Side-chain replacements in a minibinder against a Helotiales antifreeze protein

The target was an antifreeze protein from Helotiales, possibly a single domain of it: MLFLFAVLSFATFTSAQITLGTAASFGVLSLSSVTNTGPTVINGDLGTGGSSITGFPPGTYKGTEATSSEATTPLNDAQTAYNELAGLKGATELTGNLGGMTLAPGTYSYGSSAAVTGTLTLAGTGSASDAWYFQIGSSLITASGSSVVLTGGGLACNVFWQVGSSATLGTGSLFQGNILATASVTLNTQAVSNGGVFALGATVTLDSNIVNLDFIGSDNDFNLVRILLDHYHVVKSYN

The starting binder was a minibinder of 75 residues: MTEEEKKELEELAKKLIELGLEAAKKNLTPEQKVELKRAAYSTKFISLAHPNDPELLRKADEELIRKIEEVIARA

The two are predicted to dock like this:
Amino acid sequence: MLFLFAVLSFATFTSAQITLGTAASFGVLSLSSVTNTGPTVINGDLGTGGSSITGFPPGTYKGTEATSSEATTPLNDAQTAYNELAGLKGATELTGNLGGMTLAPGTYSYGSSAAVTGTLTLAGTGSASDAWYFQIGSSLITASGSSVVLTGGGLACNVFWQVGSSATLGTGSLFQGNILATASVTLNTQAVSNGGVFALGATVTLDSNIVNLDFIGSDNDFNLVRILLDHYHVVKSYN
Amino acid sequence: MTEEEKKELEELAKKLIELGLEAAKKNLTPEQKVELKRAAYSTKFISLAHPNDPELLRKADEELIRKIEEVIARA
Repeated sequence: MLFLFAVLSFATFTSAQITLGTAASFGVLSLSSVTNTGPTVINGDLGTGGSSITGFPPGTYKGTEATSSEATTPLNDAQTAYNELAGLKGATELTGNLGGMTLAPGTYSYGSSAAVTGTLTLAGTGSASDAWYFQIGSSLITASGSSVVLTGGGLACNVFWQVGSSATLGTGSLFQGNILATASVTLNTQAVSNGGVFALGATVTLDSNIVNLDFIGSDNDFNLVRILLDHYHVVKSYN
Repeated sequence: MTEEEKKELEELAKKLIELGLEAAKKNLTPEQKVELKRAAYSTKFISLAHPNDPELLRKADEELIRKIEEVIARA
């Protein structure tokens, strides 16, 4: 029995869960600046390692703002997460348009620039440990109107996009997961993201966006009813 | 989406609010609170992402209803 238990412990070869540490509360965090046009809503913290955050107002954020030295620790934590993602082994190599694919939890790599046109489905198994890790060699670009969708109980907080250069979310696109880019992240007009946006080398540029966190963490702000009220109002707004 | 499909989704969302209020009265563990918060955020994002897919929306709401009911029953 004990020896069989030791053999079953081979299942512990799975990597430790990637964590964002103090960066986890940030909807938007950049090294250099954040620039916004229009009525962007950030449901989380807003920060930059530089001194410039513009466009708030008309943009709003629900968390705290961190600039300059206040952003150092969360930027370091995000960079640590980026490095851990880059070091993951055993990735399944992807090619071509990611749209139209259905991907189980796992680690995936793309050797160059990856695009999402249409719908990318991340199909969970119902397990809290379901996670998707994407290692993108250069840029991540989502087309206008494209979607990343989580099914099977998958959670956006367990989706990580390690991007070798910059990320761009297309106009009106819907995205899930944390974006950790070496350079800039641009959210085009009315793009919606569920996950943190981290531009570790440059800027975040926003235009009339909604950034939500699928937040894991403390129970000291248990606001389930607020989330469900927001959901109800979205449903009421359908044509 | 048809008026009937929209009304069905509205009723599911109202039921979710009722369950959320009930869950808020329970002595949930920190793990249960995180579990429900994650599931609720996922459902909210699906409703933003897929406004024209009523079957996906219905399945997401029904899955969240079952999860909240299970957690309430254990508390």

All structures and changes in binding described here were predicted by a computational model, and none was observed experimentally.

1. Asp61His left the binder about as likely to bind, by the model, as the starting sequence, which remained the parent. Aspartate at this position in helix 3 formed a hydrogen bond with target His231. Histidine kept that bond and also rested against His231, while binder Lys44 traded its packing on target Ile227 and Asp230 for His231. Either polar side chain apparently served as a partner for the target histidine.

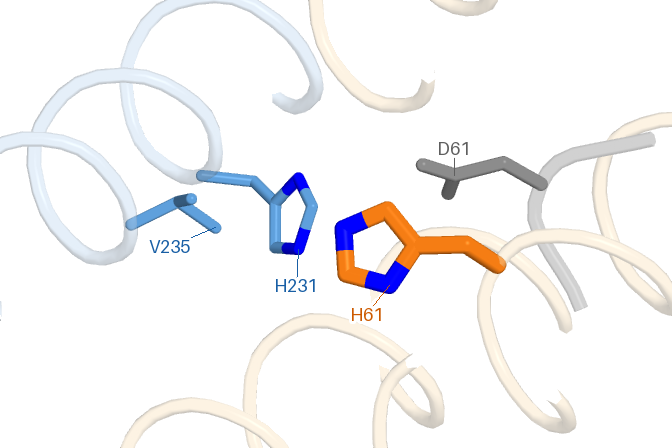
Asp61His beside target His231 and Val235, with the old side chain in gray, the new one in orange and target residues in blue. Dashes in these pictures mark polar contacts in a single prediction; the description keeps to bonds found in a majority of the models.

2. Leu48Asn made binding less likely in the model and was not kept. The leucine, in helix 2, had lain against target Val234. The variant could not be placed reliably on the target, so its contacts were unknown, although a polar amide would plausibly be a poor substitute for leucine against a valine.

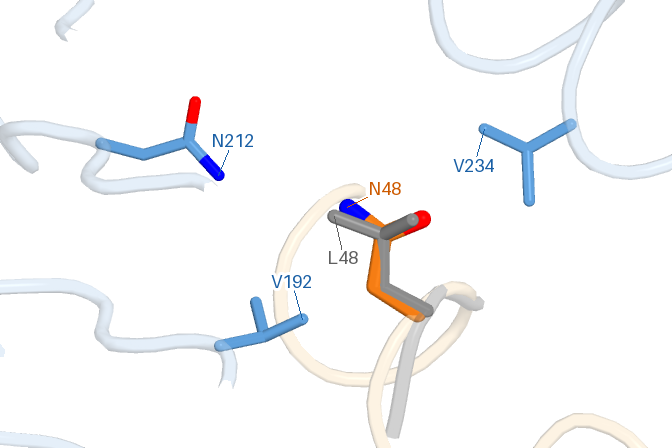
Leu48Asn, with the variant laid onto the earlier design's pose, near target Val192, Asn212 and Val234.

3. Lys37Glu+Leu57Val was more likely to bind, by the model, and became the parent sequence. In helix 2, Lys37 had contacted target Phe215 and bonded to the backbone of Asp221. With the binder in a shifted pose, Glu37 lay against target Phe222, Asn223 and Ile227 and formed a hydrogen bond with the Asn223 backbone. In helix 3, Leu57 had packed against target Tyr238, whereas the shorter valine only grazed it and His231. Binder Leu16 also gained target Leu228, and binder Leu36 gained Phe222. This design alone could not apportion the gain between the replacements.

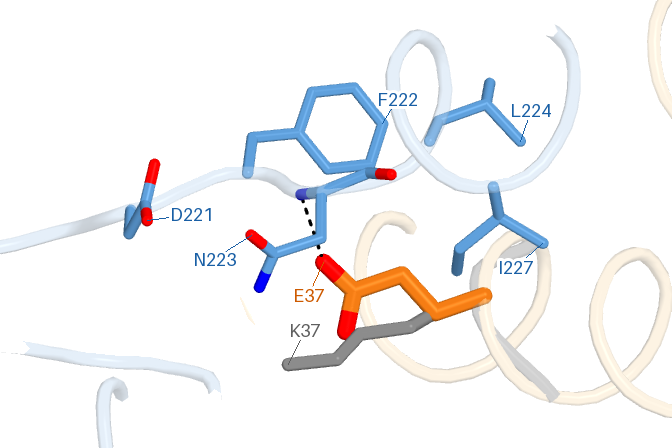
Lys37Glu, with the old binder laid onto the new pose, near target Asp221, Phe222, Asn223 and Ile227.

4. With Ile17Val+Val34Glu, the predicted likelihood of binding was essentially unchanged, and the parent sequence stood. In helix 1, Val17 retained target Leu228 and Leu229 but lost the isoleucine's contact with Tyr232. In helix 2, Val34 had scarcely reached target Val149, while glutamate formed hydrogen bonds with Thr119 and Ser147. The new bonds brought no net benefit in this pairing, perhaps because a carboxylate must shed water to make them.

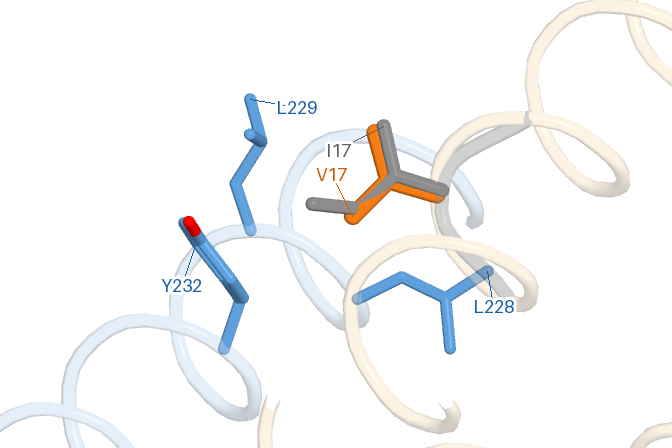
Ile17Val, with the old binder laid onto the new pose, beside target Leu228, Leu229 and Tyr232.

5. The model judged Leu21Lys far more likely to bind, and the replacement was carried forward. Both side chains at this helix 1 position lay against target Val225, which lysine can do with its methylene groups while leaving its charge in water. Elsewhere, binder Pro30 gained contact with target Thr151, and binder Arg38 bonded to the backbone of target Ser146. The local contact did not explain so large a gain, which may have reflected better seating of helix 2.

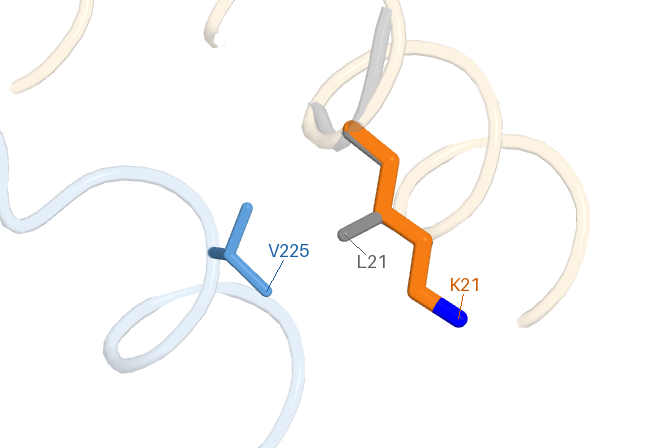
Leu21Lys next to target Val225, with the old binder laid onto the new pose.

6. Glu37Lys, which restored the original residue, was far less likely to bind by the model and was discarded. Lysine still touched target Ile227, but exchanged Phe222 and Asn223 for packing and a backbone hydrogen bond at Phe215. Binder Pro30 and Val34 lost their contacts with target Thr151 and Val149, and binder Arg38 lost its bond to Gly145. This reversal isolated the value of Glu37 in the parent sequence, probably as an acceptor for the Asn223 backbone, a role that lysine cannot fill.

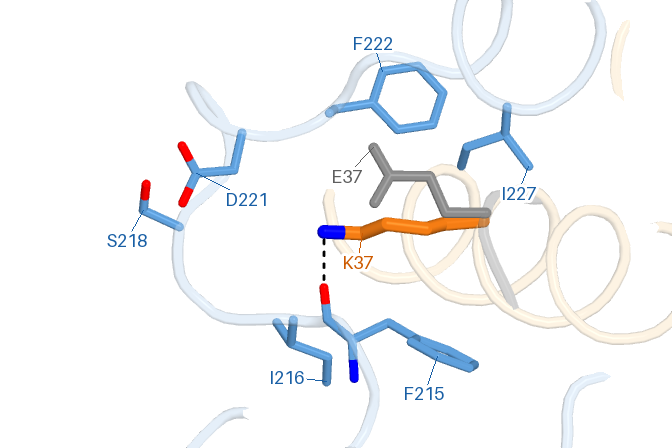
Glu37Lys, with the old binder laid onto the new pose, among target Phe215, Asp221, Phe222 and Ile227.

7. Ala40Lys sharply lowered the modelled likelihood of binding, so alanine was retained. The small helix 2 residue had sat against target Ile227. Lysine reached Leu224 and Leu228 as well, but binder Leu16 lost target Leu228, and binder Leu28 and Lys33 lost Phe222. A long, charged side chain appeared to crowd this hydrophobic face at the expense of its neighbours.

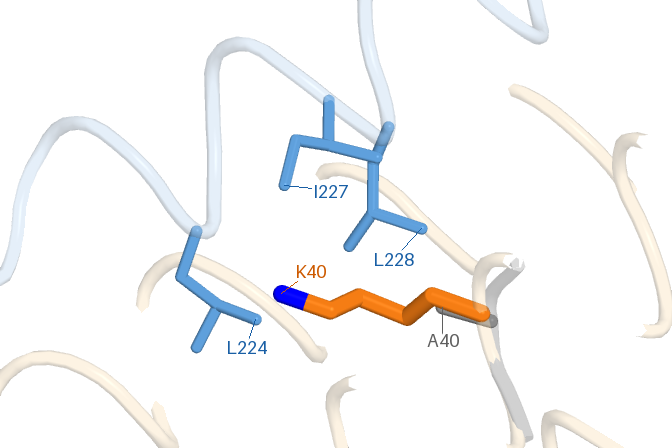
Ala40Lys facing target Leu224, Ile227 and Leu228.

8. Leu48Val was also far less likely to bind, according to the model, and was dropped. In the parent sequence, Leu48 spanned target Pro39, Val41 and Val234. Valine no longer reached Val41, and binder Arg38 lost its packing on target Gly145 and its bond to the Gly172 backbone. Together with the asparagine result, this suggested that the site needed both the length and the hydrophobicity of leucine.

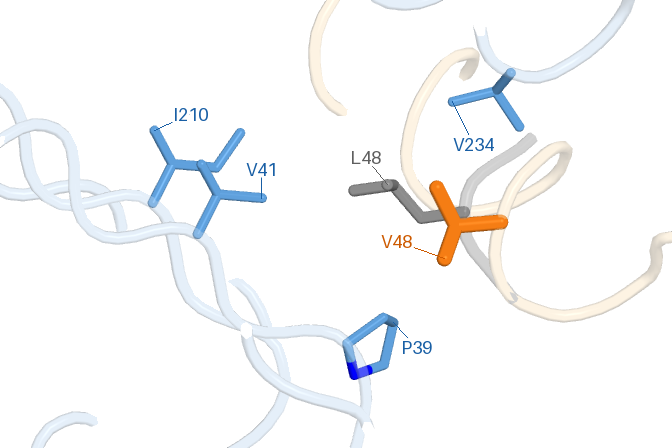
Leu48Val among target Pro39, Val41, Ile210 and Val234.

9. Pro30Ile raised the predicted likelihood of binding and entered the parent sequence. Both residues, near the start of helix 2, contacted target Thr151, and the only other change was that binder Val34 lost target Val149. The larger branched side chain may have covered the threonine better, but the contacts did not establish a cause.

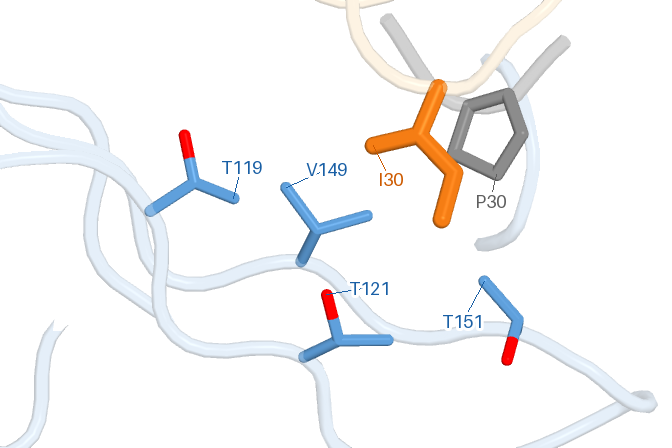
Pro30Ile near target Thr119, Thr121, Val149 and Thr151.

10. Thr43Gln made no appreciable difference to the modelled chance of binding and was not adopted. Threonine and glutamine each rested against target His231 from helix 2, and binder Ala40 picked up target Leu228. The position seemed to accept polar side chains of either length.

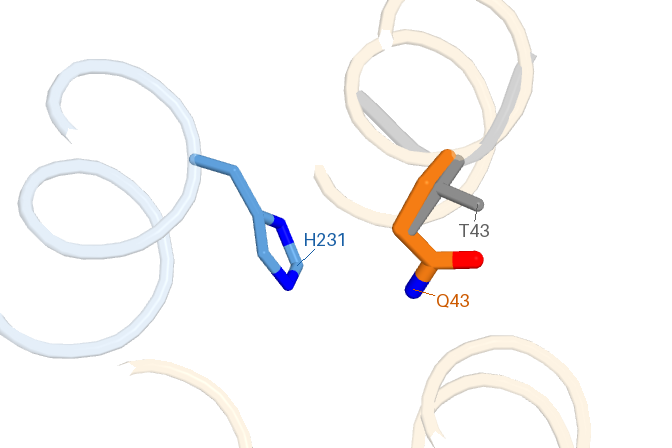
Thr43Gln beside target His231.

11. Arg38Gln+Phe45Gln was far less likely to bind, by the model, and both helix 2 replacements were rejected. Arg38 had formed hydrogen bonds with target Ser147 and the backbones of Gly145, Ser146 and Gly172, while Phe45 had covered target Gln190, Val192, Asn209 and Ile210. The binder shifted, placing Gln38 at target Leu213 and Gln45 at Thr19, Leu20, Gly21 and Ala24. Binder Ile30 lost target Thr151, and binder Tyr41 lost Leu174 and Val192. Glutamine probably could not reproduce either arginine's spread of hydrogen-bond donors or the flat phenyl surface, although the effects were not separated.

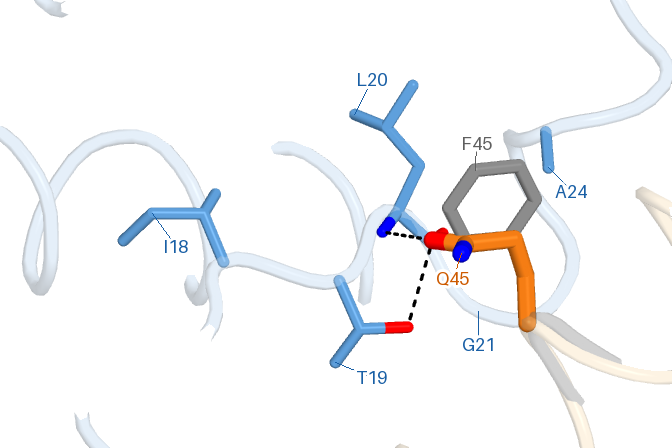
Phe45Gln, with the old binder laid onto the new pose, near target Thr19, Leu20, Gly21 and Ala24.

12. Binding became far less likely in the model with Tyr41Trp, and tyrosine was kept. From helix 2, it had lain against target Leu174, Val192, Ile210 and Ile227 and formed a hydrogen bond with Asn212. Tryptophan preserved much of that packing and added Phe215, but lost Leu174 and the bond. The site thus appeared to select for the shape and hydroxyl group of tyrosine, beyond its aromatic character.

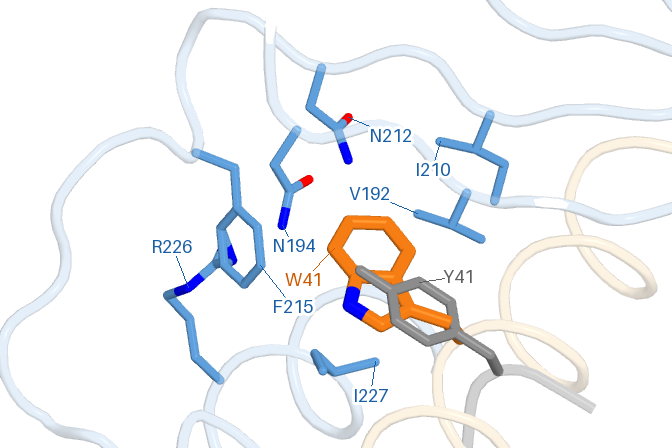
Tyr41Trp among target Val192, Ile210, Asn212, Phe215 and Ile227.

13. Glu10Asn was about as likely to bind as the parent sequence, by the model, and was set aside. Glutamate in helix 1 had leaned on target Tyr232, whereas asparagine only brushed Tyr232, Val235 and Lys236. Binder Lys6 also lost its packing on target Lys236 and its bonds to the backbones of Lys236 and Tyr238. These peripheral contacts therefore seemed dispensable in this design.

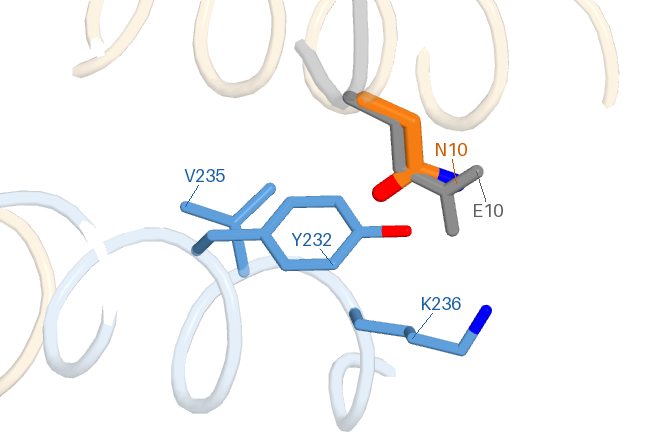
Glu10Asn near target Tyr232, Val235 and Lys236.

14. The model rated Leu28Ile+Phe45Asp far less likely to bind, leaving the parent sequence in place. Loop residue 28 contacted target Phe222 as either isomer. Asp45, however, left the patch around target Val192 and Ile210 for Thr19 as the binder moved, and binder Ile30 and Arg38 lost target Thr151 and Gly145, respectively. Placing a charge at a largely nonpolar contact was the more plausible cause, consistent with design 11, although Phe45 was never replaced alone.

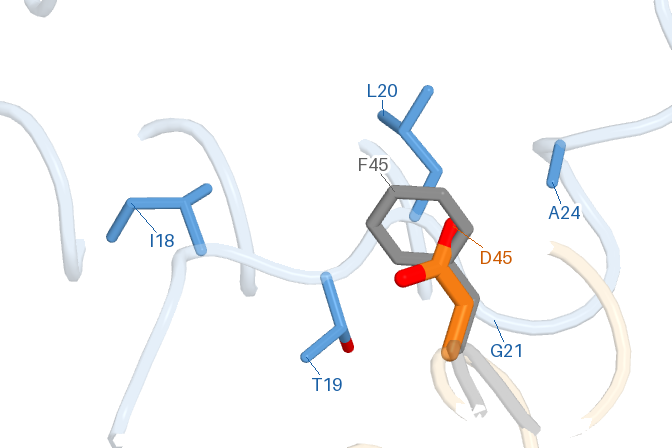
Phe45Asp, with the old binder laid onto the new pose, near target Ile18, Thr19, Leu20 and Gly21.

15. Leu9Lys reduced the predicted likelihood of binding and was not retained. Leucine in helix 1 had packed against target Tyr238, while lysine lay against Val235 instead. Binder Lys6 again lost its contacts with target Lys236 and Tyr238. Because that loss had been tolerated in design 13, the missing contact between leucine and the tyrosine was the likelier explanation.

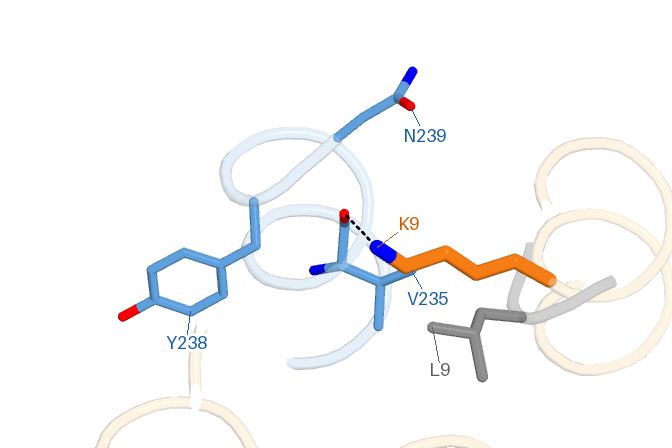
Leu9Lys beside target Val235, Tyr238 and Asn239.

16. Ile17Val on its own left binding neither more nor less likely in the model, and isoleucine stayed. As in design 4, valine held target Leu228 and Leu229 but not Tyr232, and binder Glu10 gained target Lys236. The extra reach of isoleucine apparently contributed little while the leucines remained covered.

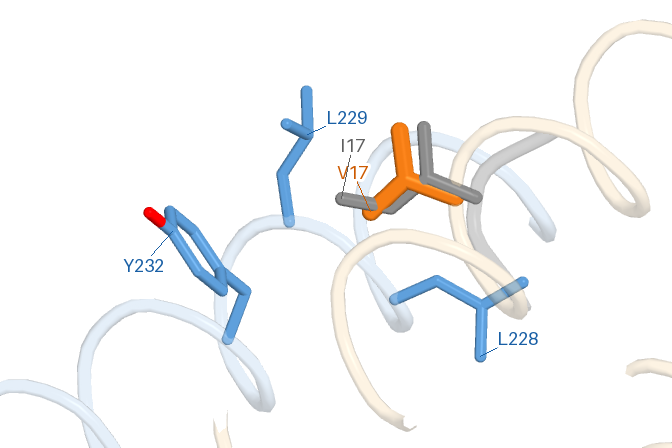
Ile17Val facing target Leu228, Leu229 and Tyr232.

17. For Ala24Ser, the modelled likelihood of binding was much the same, so the parent sequence was unchanged. Both residues in helix 1 made only glancing contact with target Phe222 and Val225. An added hydroxyl group presumably had little to gain or disturb at this margin of the interface.

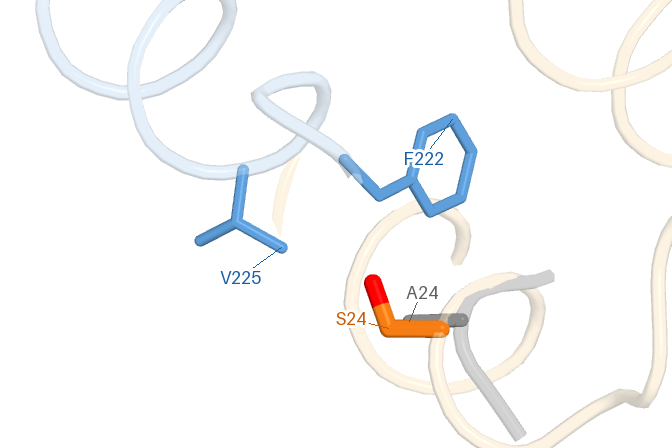
Ala24Ser near target Phe222 and Val225.

18. Lys6Ile+Lys33Met was far less likely to bind, by the model, and was rejected. In helix 1, isoleucine exchanged lysine's bonds to the backbones of target Lys236 and Tyr238 for packing against Tyr238 and Asn239. In helix 2, methionine contacted target Phe222 as Lys33 had. Since the Lys6 bonds had been lost harmlessly in design 13, the contacts did not account for the size of the decline. Removing the positive charges might have mattered, but neither replacement was tested alone.

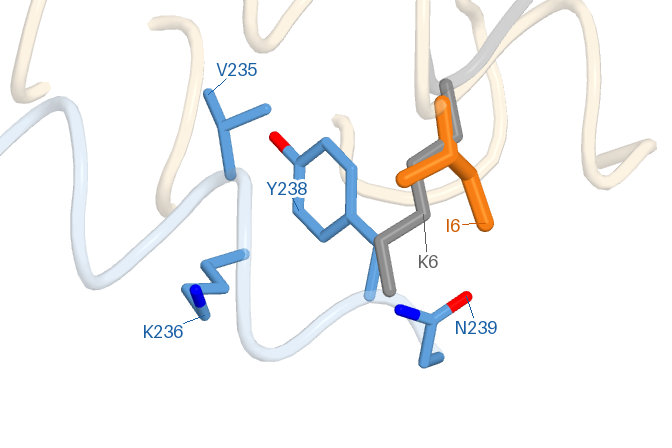
Lys6Ile near target Val235, Lys236, Tyr238 and Asn239.

The best sequence overall was that of design 9, which carried Leu21Lys+Pro30Ile+Lys37Glu+Leu57Val. Its interface was predicted with confidence, and by the model it was far more likely to bind than the starting binder.

Its sequence was: MTEEEKKELEELAKKLIELGKEAAKKNLTIEQKVELERAAYSTKFISLAHPNDPELVRKADEELIRKIEEVIARA

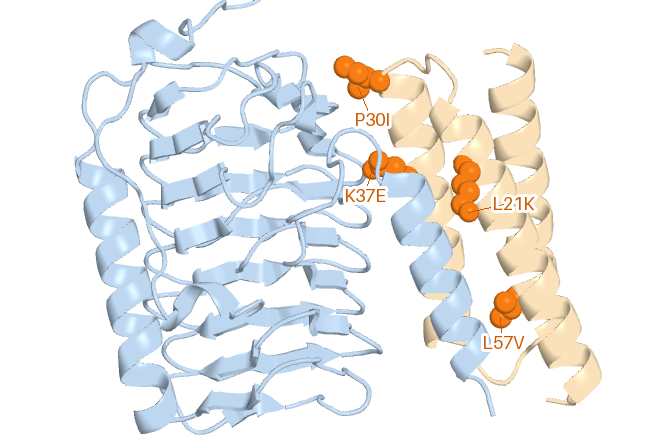
The whole final complex, with the target in pale blue, the binder in pale orange and the side chains that differ from the start as orange spheres.

The predictions favored a binder whose helix 2 bridged the target's strands and the helix near its C-terminus. On the binder, they favored glutamate at 37 for the backbone of target Asn223, a small residue at 40 against Ile227, tyrosine at 41 for Asn212 and the surrounding nonpolar surface, and leucine at 48 across Pro39, Val41 and Val234. Arginine at 38, bonding to the target loops at Gly145 and Gly172, and phenylalanine at 45, over Val192 and Ile210, also appeared important, although that evidence came from paired replacements. Lysine at 21 and isoleucine at 30 were preferred for less evident reasons, and leucine at 9 suited target Tyr238.

The model tolerated the replacements tried at binder positions 10, 17, 24, 43 and 61. It disfavored lysine at 9, 37 or 40, a larger ring at 41, a shorter or polar residue at 48, the pairs that made position 45 polar, and the joint loss of Lys6 and Lys33. Along the central face of helix 2, the predictions favored a close match of size and chemistry, and even conservative replacements at 41 and 48 were costly.